Substitutions in a minibinder against ATP synthase subunit delta

The target is ATP synthase subunit delta from Oscillospiraceae, possibly a single domain of it.

Target sequence: MIFYPEEVCGRVLFELSPKAESVKASRELFESCDELRDALASPAVEIKEKEKVIDRLFPEDMRNFLKVMCQWGHMDKISDIFDAYDEEVLKSKNILKAELYCVCPPEKAQTDKIKETLKKKYGVSDVLLEVNTDEALMGGYRLEVNGVEYDKSVQGMIKALQNRISGR

Starting binder sequence: PNKKMRIMMIYYRIVQLLASQELSPMQQKIYDALVAVLEEDLANGGEPEEDVSDDDDDDPAVKAMKREMGQ

The two are predicted to dock like this:
């Protein structure tokens, strides 16, 4: 049996170049009913019966891919496969995803500055900056990019000071 | 019980689950699609359905999967 990791399946979907709205609609259908995914993943449901549902429910440019995922037993990982597809799309557009955690929503000028700094630092065309609120920070911000954390929060400064004193 | 009946029971169970609640627009599409498949299966004795497209040797997705594995 040949192993197909989610990254491979997501890259295949990207190469097939479906419409972005078709991928979004397909993801939303699966997210709205876990039982649908379970039925399409079930070995108790004959592949031809799965194909009937796919043909009536999913966008035309998604149908063959989803049928193959059913045939090869990958449907149980379909959410992870869509996530891998999203990563390929970002990579193809040279877009960096970054997450900002702050106590209060930042002003547009502040987010624009952060994006410009990240563009220069990572050499990317654009930055997708997701802003989240976290009152535990007590002030300042925390920025996460590619697994690297930039912590300029009041919480982080207190923790760093505590660690420095204890280390001595 | 035959295989067709078991499959229809799986889809019917999902239809019953969805029918017991207020449906979002996406859940409505799923409900409608499953009902349509169930109705087709019940009526199928008068209309033969032969699927000759089960050959996936030329399927673009199959070709792409095999190519990615070779890399």
């Amino acid at each position: 049996m040949i192993f197909y990791p989610e990254e491979v399946c997501g890259r295949v979907l990207f190469e097939l170049s479906p419409k972005a709205e078709s991928v979004k609609a397909s993801r939303e259908l699966f997210e709205s009913c876990d039982e649908l995914r379970d039925a399409l993943a079930s070995p108790a449901v004959e592949i031809k019966e799965k194909e009937k549902v796919i043909d009536r429910l999913f966008p035309e440019d998604m149908r063959n891919f989803l049928k193959v995922m059913c045939q090869w037993g990958h449907m149980d990982k379909i959410s992870d496969i869509f996530d891998a597809y999203d990563e390929e799309v970002l990579k193809s557009k040279n877009i960096l995803k970054a997450e900002l955690y702050c106590v209060c929503p930042p002003e547009k000028a502040q987010t624009d500055k952060i994006k410009e700094t990240l563009k220069k630092k990572y050499g990317v065309s654009d930055v997708l900056l997701e802003v989240n609120t976290d009152e535990a920070l007590m002030g300042g911000y925390r920025l996460e990019v590619n697994g690297v954390e930039y912590d300029k929060s009041v919480q982080g400064m207190i923790k760093a000071l505590q660690n420095r004193i204890s280390g001595r | 019980p035959n295989k067709k009946m078991r499959i229809m029971m799986i889809y019917y169970r999902i239809v019953q689950l969805l029918a017991s609640q207020e449906l979002s627009p996406m859940q409505q599409k799923i409900y409608d699609a499953l009902v349509a498949v169930l109705e087709e299966d019940l009526a199928n004795g008068g209309e033969p359905e032969e699927d000759v497209s089960d050959d996936d040797d030329d399927d673009p997705a199959v070709k792409a999967m095999k190519r990615e594995m070779g890399q």

All structures and binding changes here come from a computer model's assessment of each variant, and none is measured.

1. M26A, when placed in the starting sequence, favorably shifts predicted binding to the target. Met26, in the binder's second helix, rests against target Glu28 and Leu29, whereas alanine only grazes them and Ser32. Less contact does not itself explain a gain, though the long methionine may fit this spot awkwardly. This variant becomes the parent sequence.

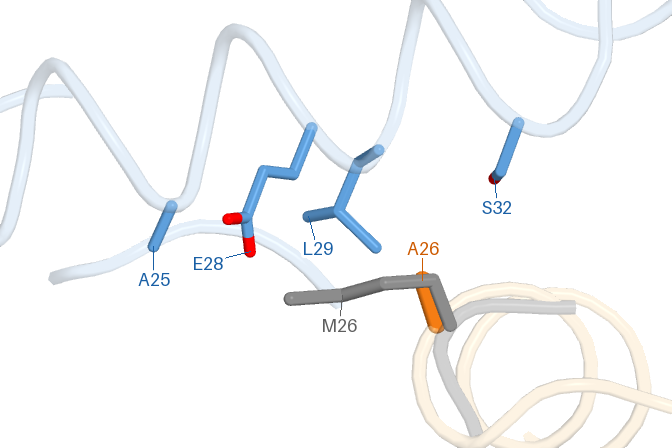
M26A beside target Ala25, Glu28, Leu29 and Ser32, with the old side chain gray, the new one orange and the target's residues blue. Here and below, any dashes link polar atoms that lie close in one sampled model; the text goes by what most predictions agree on, which may be fewer bonds.

2. Y11R, within the binder's first helix, strongly disfavors predicted binding. Tyr11 lies against target Val45, Glu49 and Val53 and hydrogen bonds to the Glu49 backbone. With arginine, the model finds no reliable placement for the binder. A plausible reading is that a charged group is poorly tolerated beside the two valines, even with a glutamate nearby. Tyr11 stays.

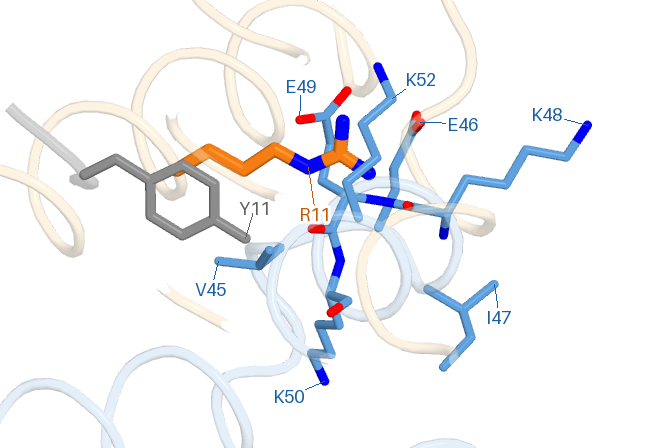
Y11R laid onto the earlier design's pose, near target Val45, Glu46, Glu49 and Lys50.

3. Swap in V62T, in the third helix, and the binder is expected to bind much like the parent sequence. Val62 contacts target Trp72, while the similarly sized but more polar threonine only brushes target Val68. That valine-to-ring contact appears to count for little, and the substitution is not kept.

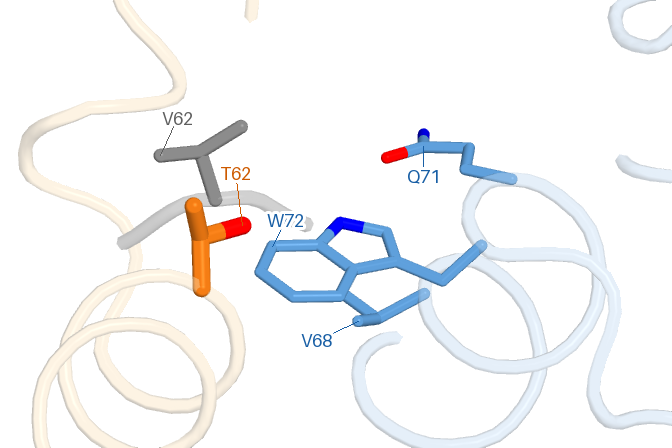
V62T with target Val68, Gln71 and Trp72.

4. K29F, when placed in the parent sequence, shifts predicted binding sharply for the worse. Lys29, in the second helix, makes only glancing contact with target Leu29 and Leu57. Phenylalanine might seem a natural partner for leucines, but the variant has no dependable bound arrangement. The faint original contacts do not explain so large a loss. Lys29 stays.

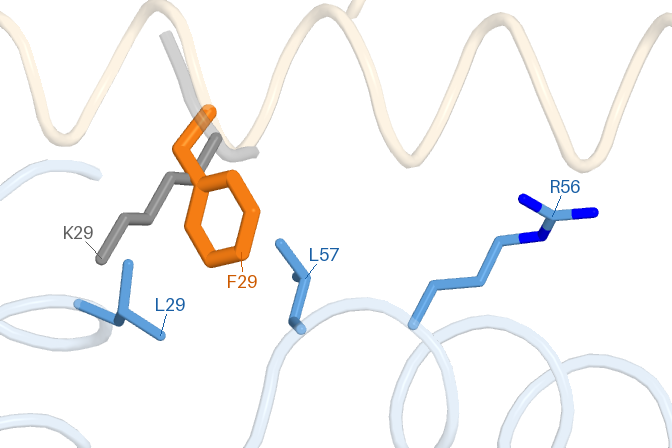
K29F with target Leu29, Arg56 and Leu57.

5. I7S/E68Y, within the binder's first and third helices, favors predicted binding. Ile7 touches target Val45, Glu46 and Glu49; serine stays against Val45 and Glu49 and hydrogen bonds to the Glu46 backbone. Glu68 meets only target Val12 in the parent sequence, whereas tyrosine spreads across Val8, Arg11, Val12 and Glu15 and hydrogen bonds to Glu15. Elsewhere, binder Arg6 and Ile10 reach target Ala44, while binder Asp41 loses its salt bridge to target Lys52. A small polar residue plausibly suits the target loop, and a ring the valines, but this step cannot divide the credit. Both substitutions carry forward.

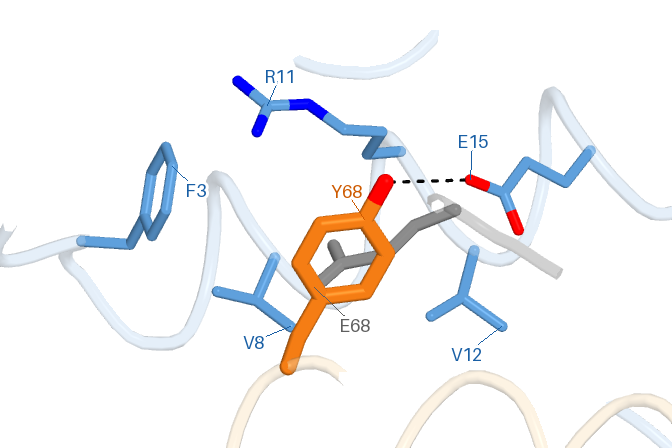
E68Y, with the old binder laid onto the new pose, near target Val8, Arg11, Val12 and Glu15.

6. Swap in S7E/M8R, both in the first helix, and the design ends up a much weaker predicted binder. Glu7 keeps the backbone hydrogen bond but brings negative charge next to target Glu46 and Glu49. Met8 leans on target Glu49, while Arg8 finds no lasting partner. Repulsion is a likely contributor, though the loss of methionine may also matter. Neither is kept.

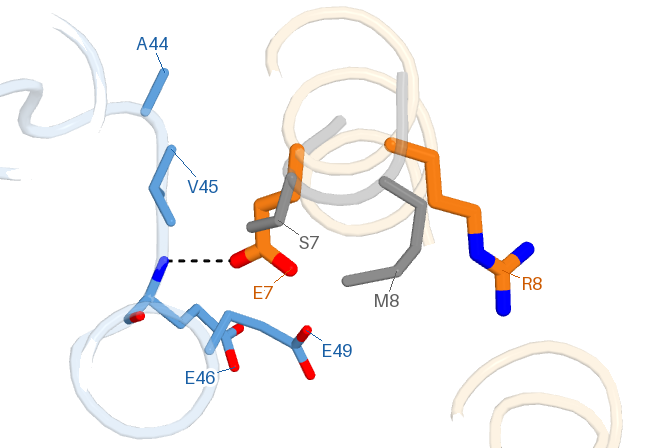
S7E/M8R with target Ala44, Val45, Glu46 and Glu49.

7. K66R/M69F, when placed in the third helix of the parent sequence, leaves predicted binding about where it was. Arginine touches target Trp72 as lysine does. Phe69 keeps methionine's contact with target Val8 and adds Pro5 and Trp72, but binder Tyr68 no longer lies against target Glu15. The broader aromatic contact brings no evident net benefit, and the pair is dropped.

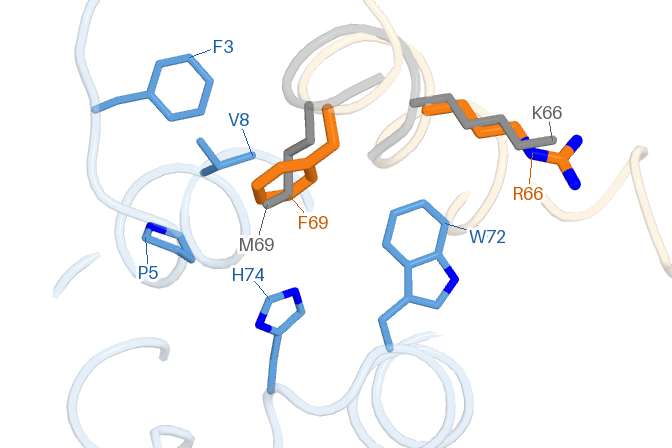
K66R/M69F with target Pro5, Val8, Trp72 and His74.

8. A36W/R67N, within the binder's second and third helices, has a roughly neutral influence on predicted binding. Tryptophan sits against target Arg56, as alanine does. Asn67 gives up arginine's salt bridge to target Glu15, and the bridge from binder Glu40 to target Arg56 also goes. Either these bridges contribute little or the tryptophan offsets their loss. The parent sequence stands.

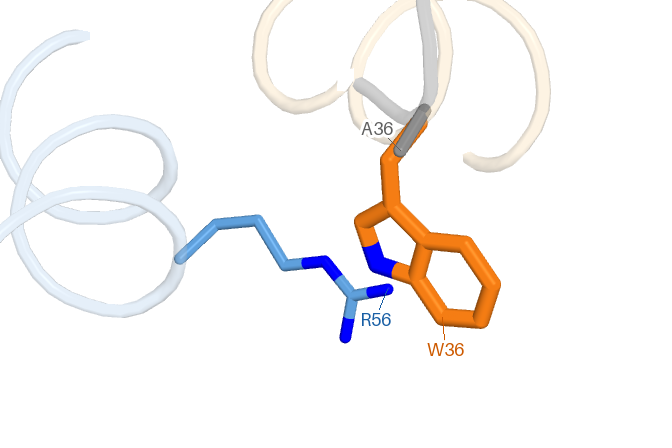
A36W beside target Arg56.

9. Swap in I10Q, in the first helix, and the binder is expected to bind about as well as the parent sequence. Ile10 contacts target Ala44 and Val45. Glutamine keeps only Val45, and binder Arg6 also leaves Ala44, suggesting that contact with this alanine is dispensable. Ile10 stays.

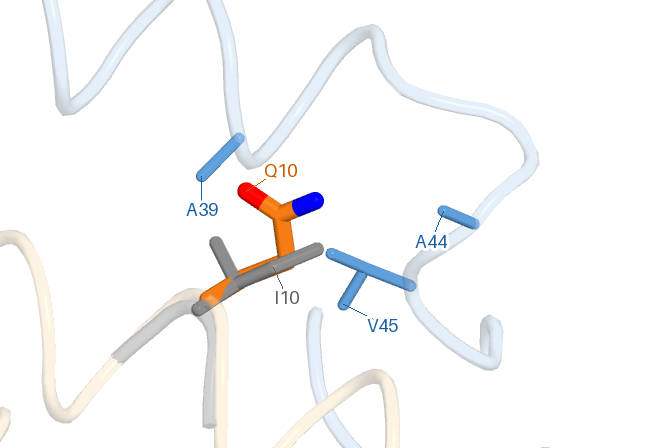
I10Q with target Ala39, Ala44 and Val45.

10. Y11F/K66R, when placed in the parent sequence, leaves modelled binding essentially unchanged. Phe11 still covers target Val45, Glu49 and Val53 but lacks the hydroxyl that bonds to the backbone of Glu49 and Lys50. Arg66 only skims target Trp72, where lysine makes fuller contact. Nonpolar packing therefore seems more important than hydrogen bonding at binder position 11. Neither substitution is kept.

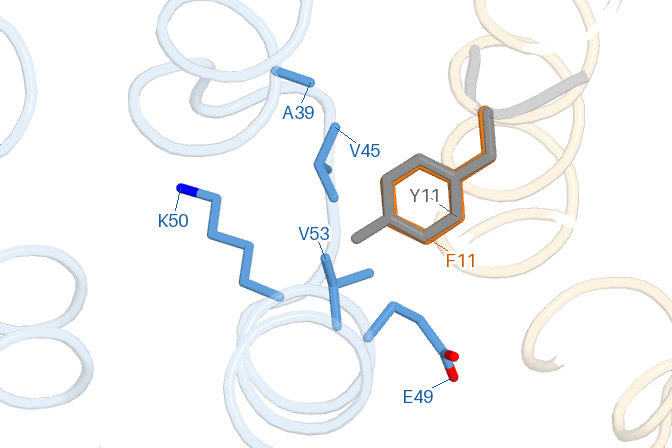
Y11F with target Val45, Glu49, Lys50 and Val53.

11. A36E, within the binder's second helix, has little influence on predicted binding. Glutamate preserves alanine's contact with target Arg56 and adds a salt bridge to it. Surface ion pairs often barely repay the cost of shedding water, which may be the case here. Ala36 stays.

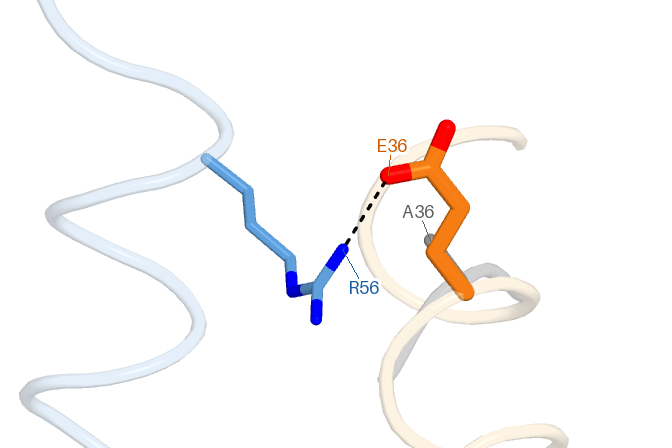
A36E beside target Arg56.

12. Swap in L34S and the design ends up a far weaker binder in the prediction. Leu34, in the second helix, presses against target Val53, and with serine the binder cannot be placed with confidence. The small polar side chain probably leaves a gap in the hydrophobic contact, and it may also unsettle the binder's own fold. Leu34 stays.

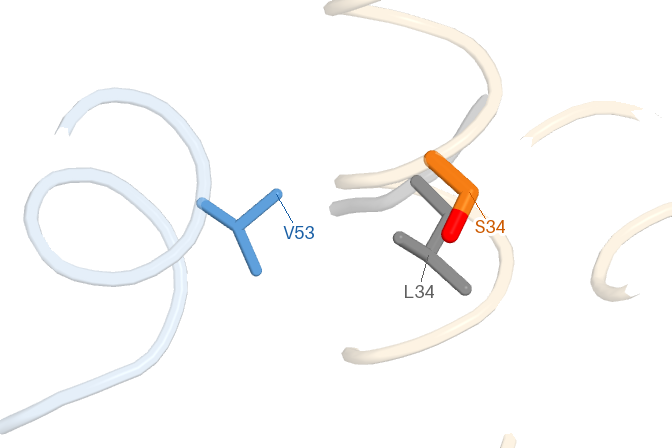
L34S beside target Val53.

13. K4H, when placed in the first helix of the parent sequence, leaves predicted binding about where it was. Lys4 lies along target Glu49, with its positive charge near target Lys52. Histidine removes that like-charge pairing and hydrogen bonds to Glu49, but the exchange appears to be an even one. It is not carried forward.

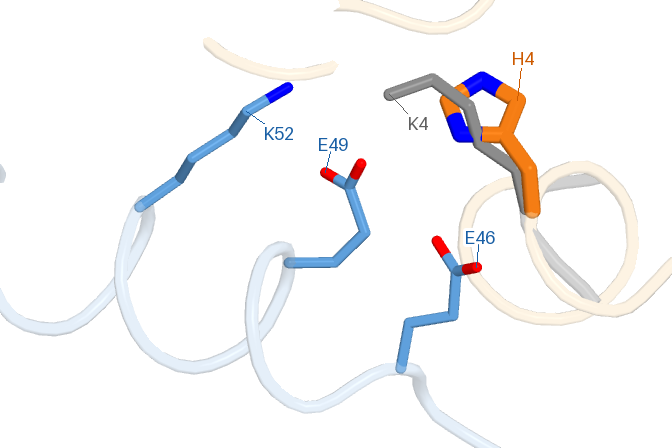
K4H with target Glu46, Glu49 and Lys52.

14. K4T, at the same spot in the binding region, favors predicted binding. Threonine gives up lysine's contact with target Glu49, avoids the like charge near Lys52 and hydrogen bonds to Glu46. Binder Glu40 and Asp41 regain their contact and salt bridge, respectively, with target Lys52, although Asp41 also nears target Glu49. Since histidine removes the charge without helping, the gain may come from threonine's smaller size, its different partner or the restored Lys52 contacts. K4T joins the parent sequence.

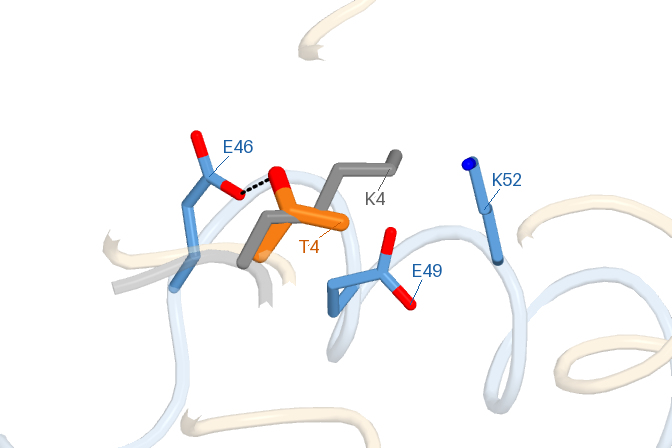
K4T with target Glu46, Glu49 and Lys52.

15. Swap in I30L/E49L and the binder is predicted to bind far more weakly. Ile30, in the second helix, nestles among target Leu29, Cys33, Leu36 and Leu57; leucine loses Leu29 and Leu57 and meets Glu35 instead. The binder's own Glu49, in a loop, trades its salt bridge with target Lys52 for a leucine that hardly reaches target Lys48. Binder Gln27 also loses its hydrogen bond to the backbone of target Ser32. Altered shape, lost charge or both could be responsible, and the pair is dropped.

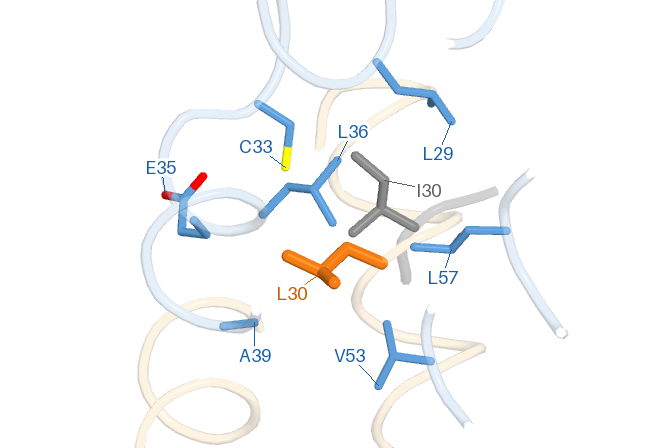
I30L with target Leu29, Cys33, Glu35, Leu36 and Leu57.

16. S7Y/Q71I, in the binder's first helix and at its C-terminus, strongly disfavors predicted binding. Tyr7 still touches target Val45 and Glu49 but lacks serine's hydrogen bond to the Glu46 backbone. The hydrogen bonds from binder Thr4 to target Glu46 and from binder Tyr11 to target Lys50 also disappear. Position 71 has no stable target contact before or after, so bulk at position 7 is the likelier cause, though it is not tested alone. Neither is kept.

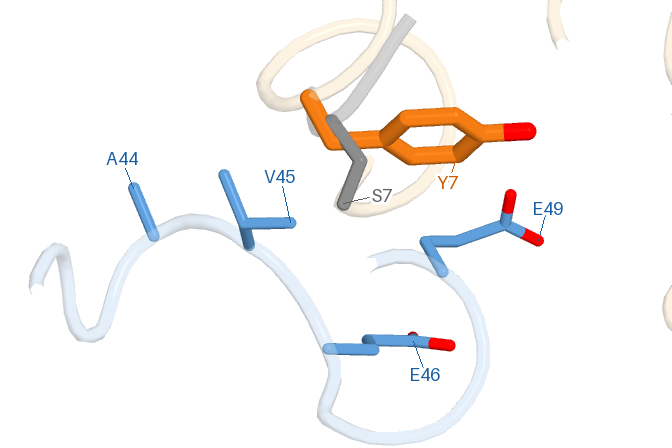
S7Y with target Ala44, Val45, Glu46 and Glu49.

17. R67V, when placed in the third helix of the parent sequence, leaves computed binding about the same. Valine loses arginine's salt bridge to target Glu15 and finds no steady replacement. Together with step 8, this suggests that the bridge is optional. Arg67 stays.

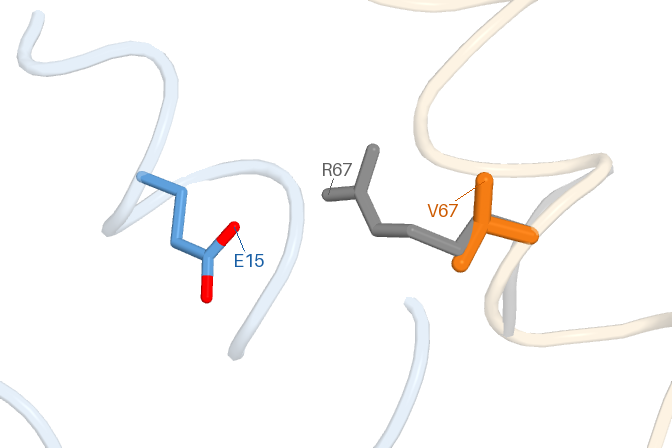
R67V beside target Glu15.

18. I10M, within the binder's first helix, has a near-neutral influence on predicted binding. Methionine keeps isoleucine's contact with target Val45 and exchanges Ala44 for Ala39 and Ser42. As with glutamine, the position seems to accept different side chains that reach Val45. The parent sequence is unchanged.

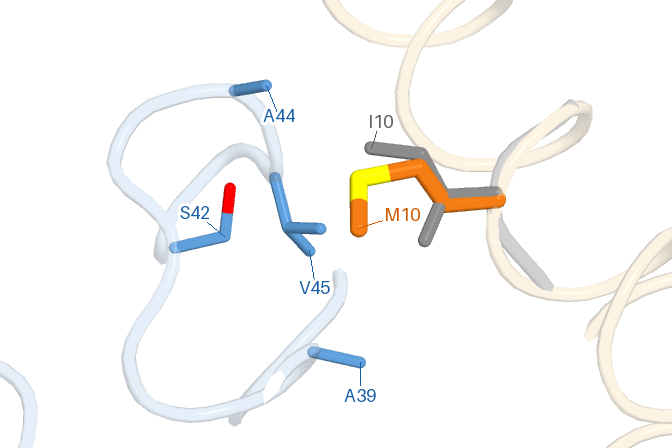
I10M with target Ala39, Ser42, Ala44 and Val45.

19. Swap in Y11L and the binder is expected to bind much like the parent sequence. Leucine retains target Val53 but gives up tyrosine's contacts with Val45 and Glu49 and its backbone hydrogen bonds. Set beside phenylalanine and arginine, this suggests that binder position 11 needs hydrophobic character more than a ring. Tyr11 stays.

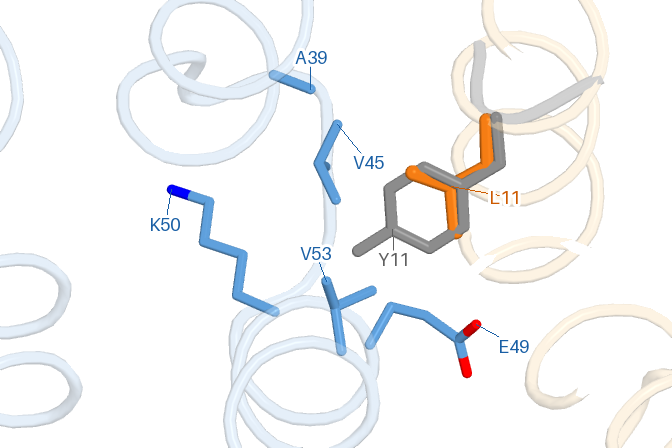
Y11L with target Val45, Glu49, Lys50 and Val53.

The best design overall is the one from step 14. It carries K4T/I7S/M26A/E68Y, has a confidently modelled interface and is predicted to bind far better than the starting sequence.

Final binder sequence: PNKTMRSMMIYYRIVQLLASQELSPAQQKIYDALVAVLEEDLANGGEPEEDVSDDDDDDPAVKAMKRYMGQ

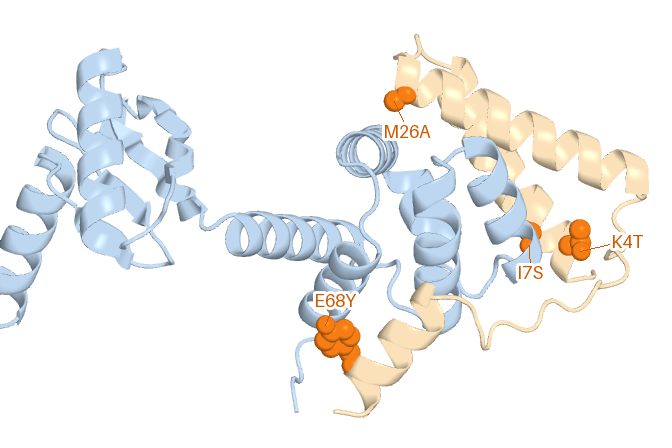
The whole final complex, with the target pale blue, the binder pale orange and the side chains that differ from the start as orange spheres.

The predictions favor a hydrophobic center, with binder Tyr11 and Leu34 on target Val53 and binder Ile30 among target Leu29, Cys33, Leu36 and Leu57. Position 11 accepts tyrosine, phenylalanine or leucine, whereas arginine there, or serine at 34, is very costly. Isoleucine is the safer choice at 30, although leucine is tested only in a pair. Nearby, the model prefers alanine to methionine at binder position 26 and lysine to phenylalanine at 29, so extra hydrophobic bulk is no general remedy.

Facing the target's acidic Glu46 and Glu49, the predictions favor small hydrogen-bonding side chains: threonine at binder position 4 and, on the evidence of paired substitutions, serine at 7. Glutamate and tyrosine at 7 both appear in much poorer variants and are best avoided. In the third helix, the favored design lays Tyr68 across target Val8, Arg11, Val12 and Glu15, though its benefit cannot be separated from that of Ser7.

Binder positions 10, 36, 62, 66, 67 and 69 tolerate the substitutions tried, and adding a salt bridge at 36 or removing one at 67 changes little. For this target, the predictions favor preserving the hydrophobic center and keeping the side chains at 4 and 7 small, polar and uncharged.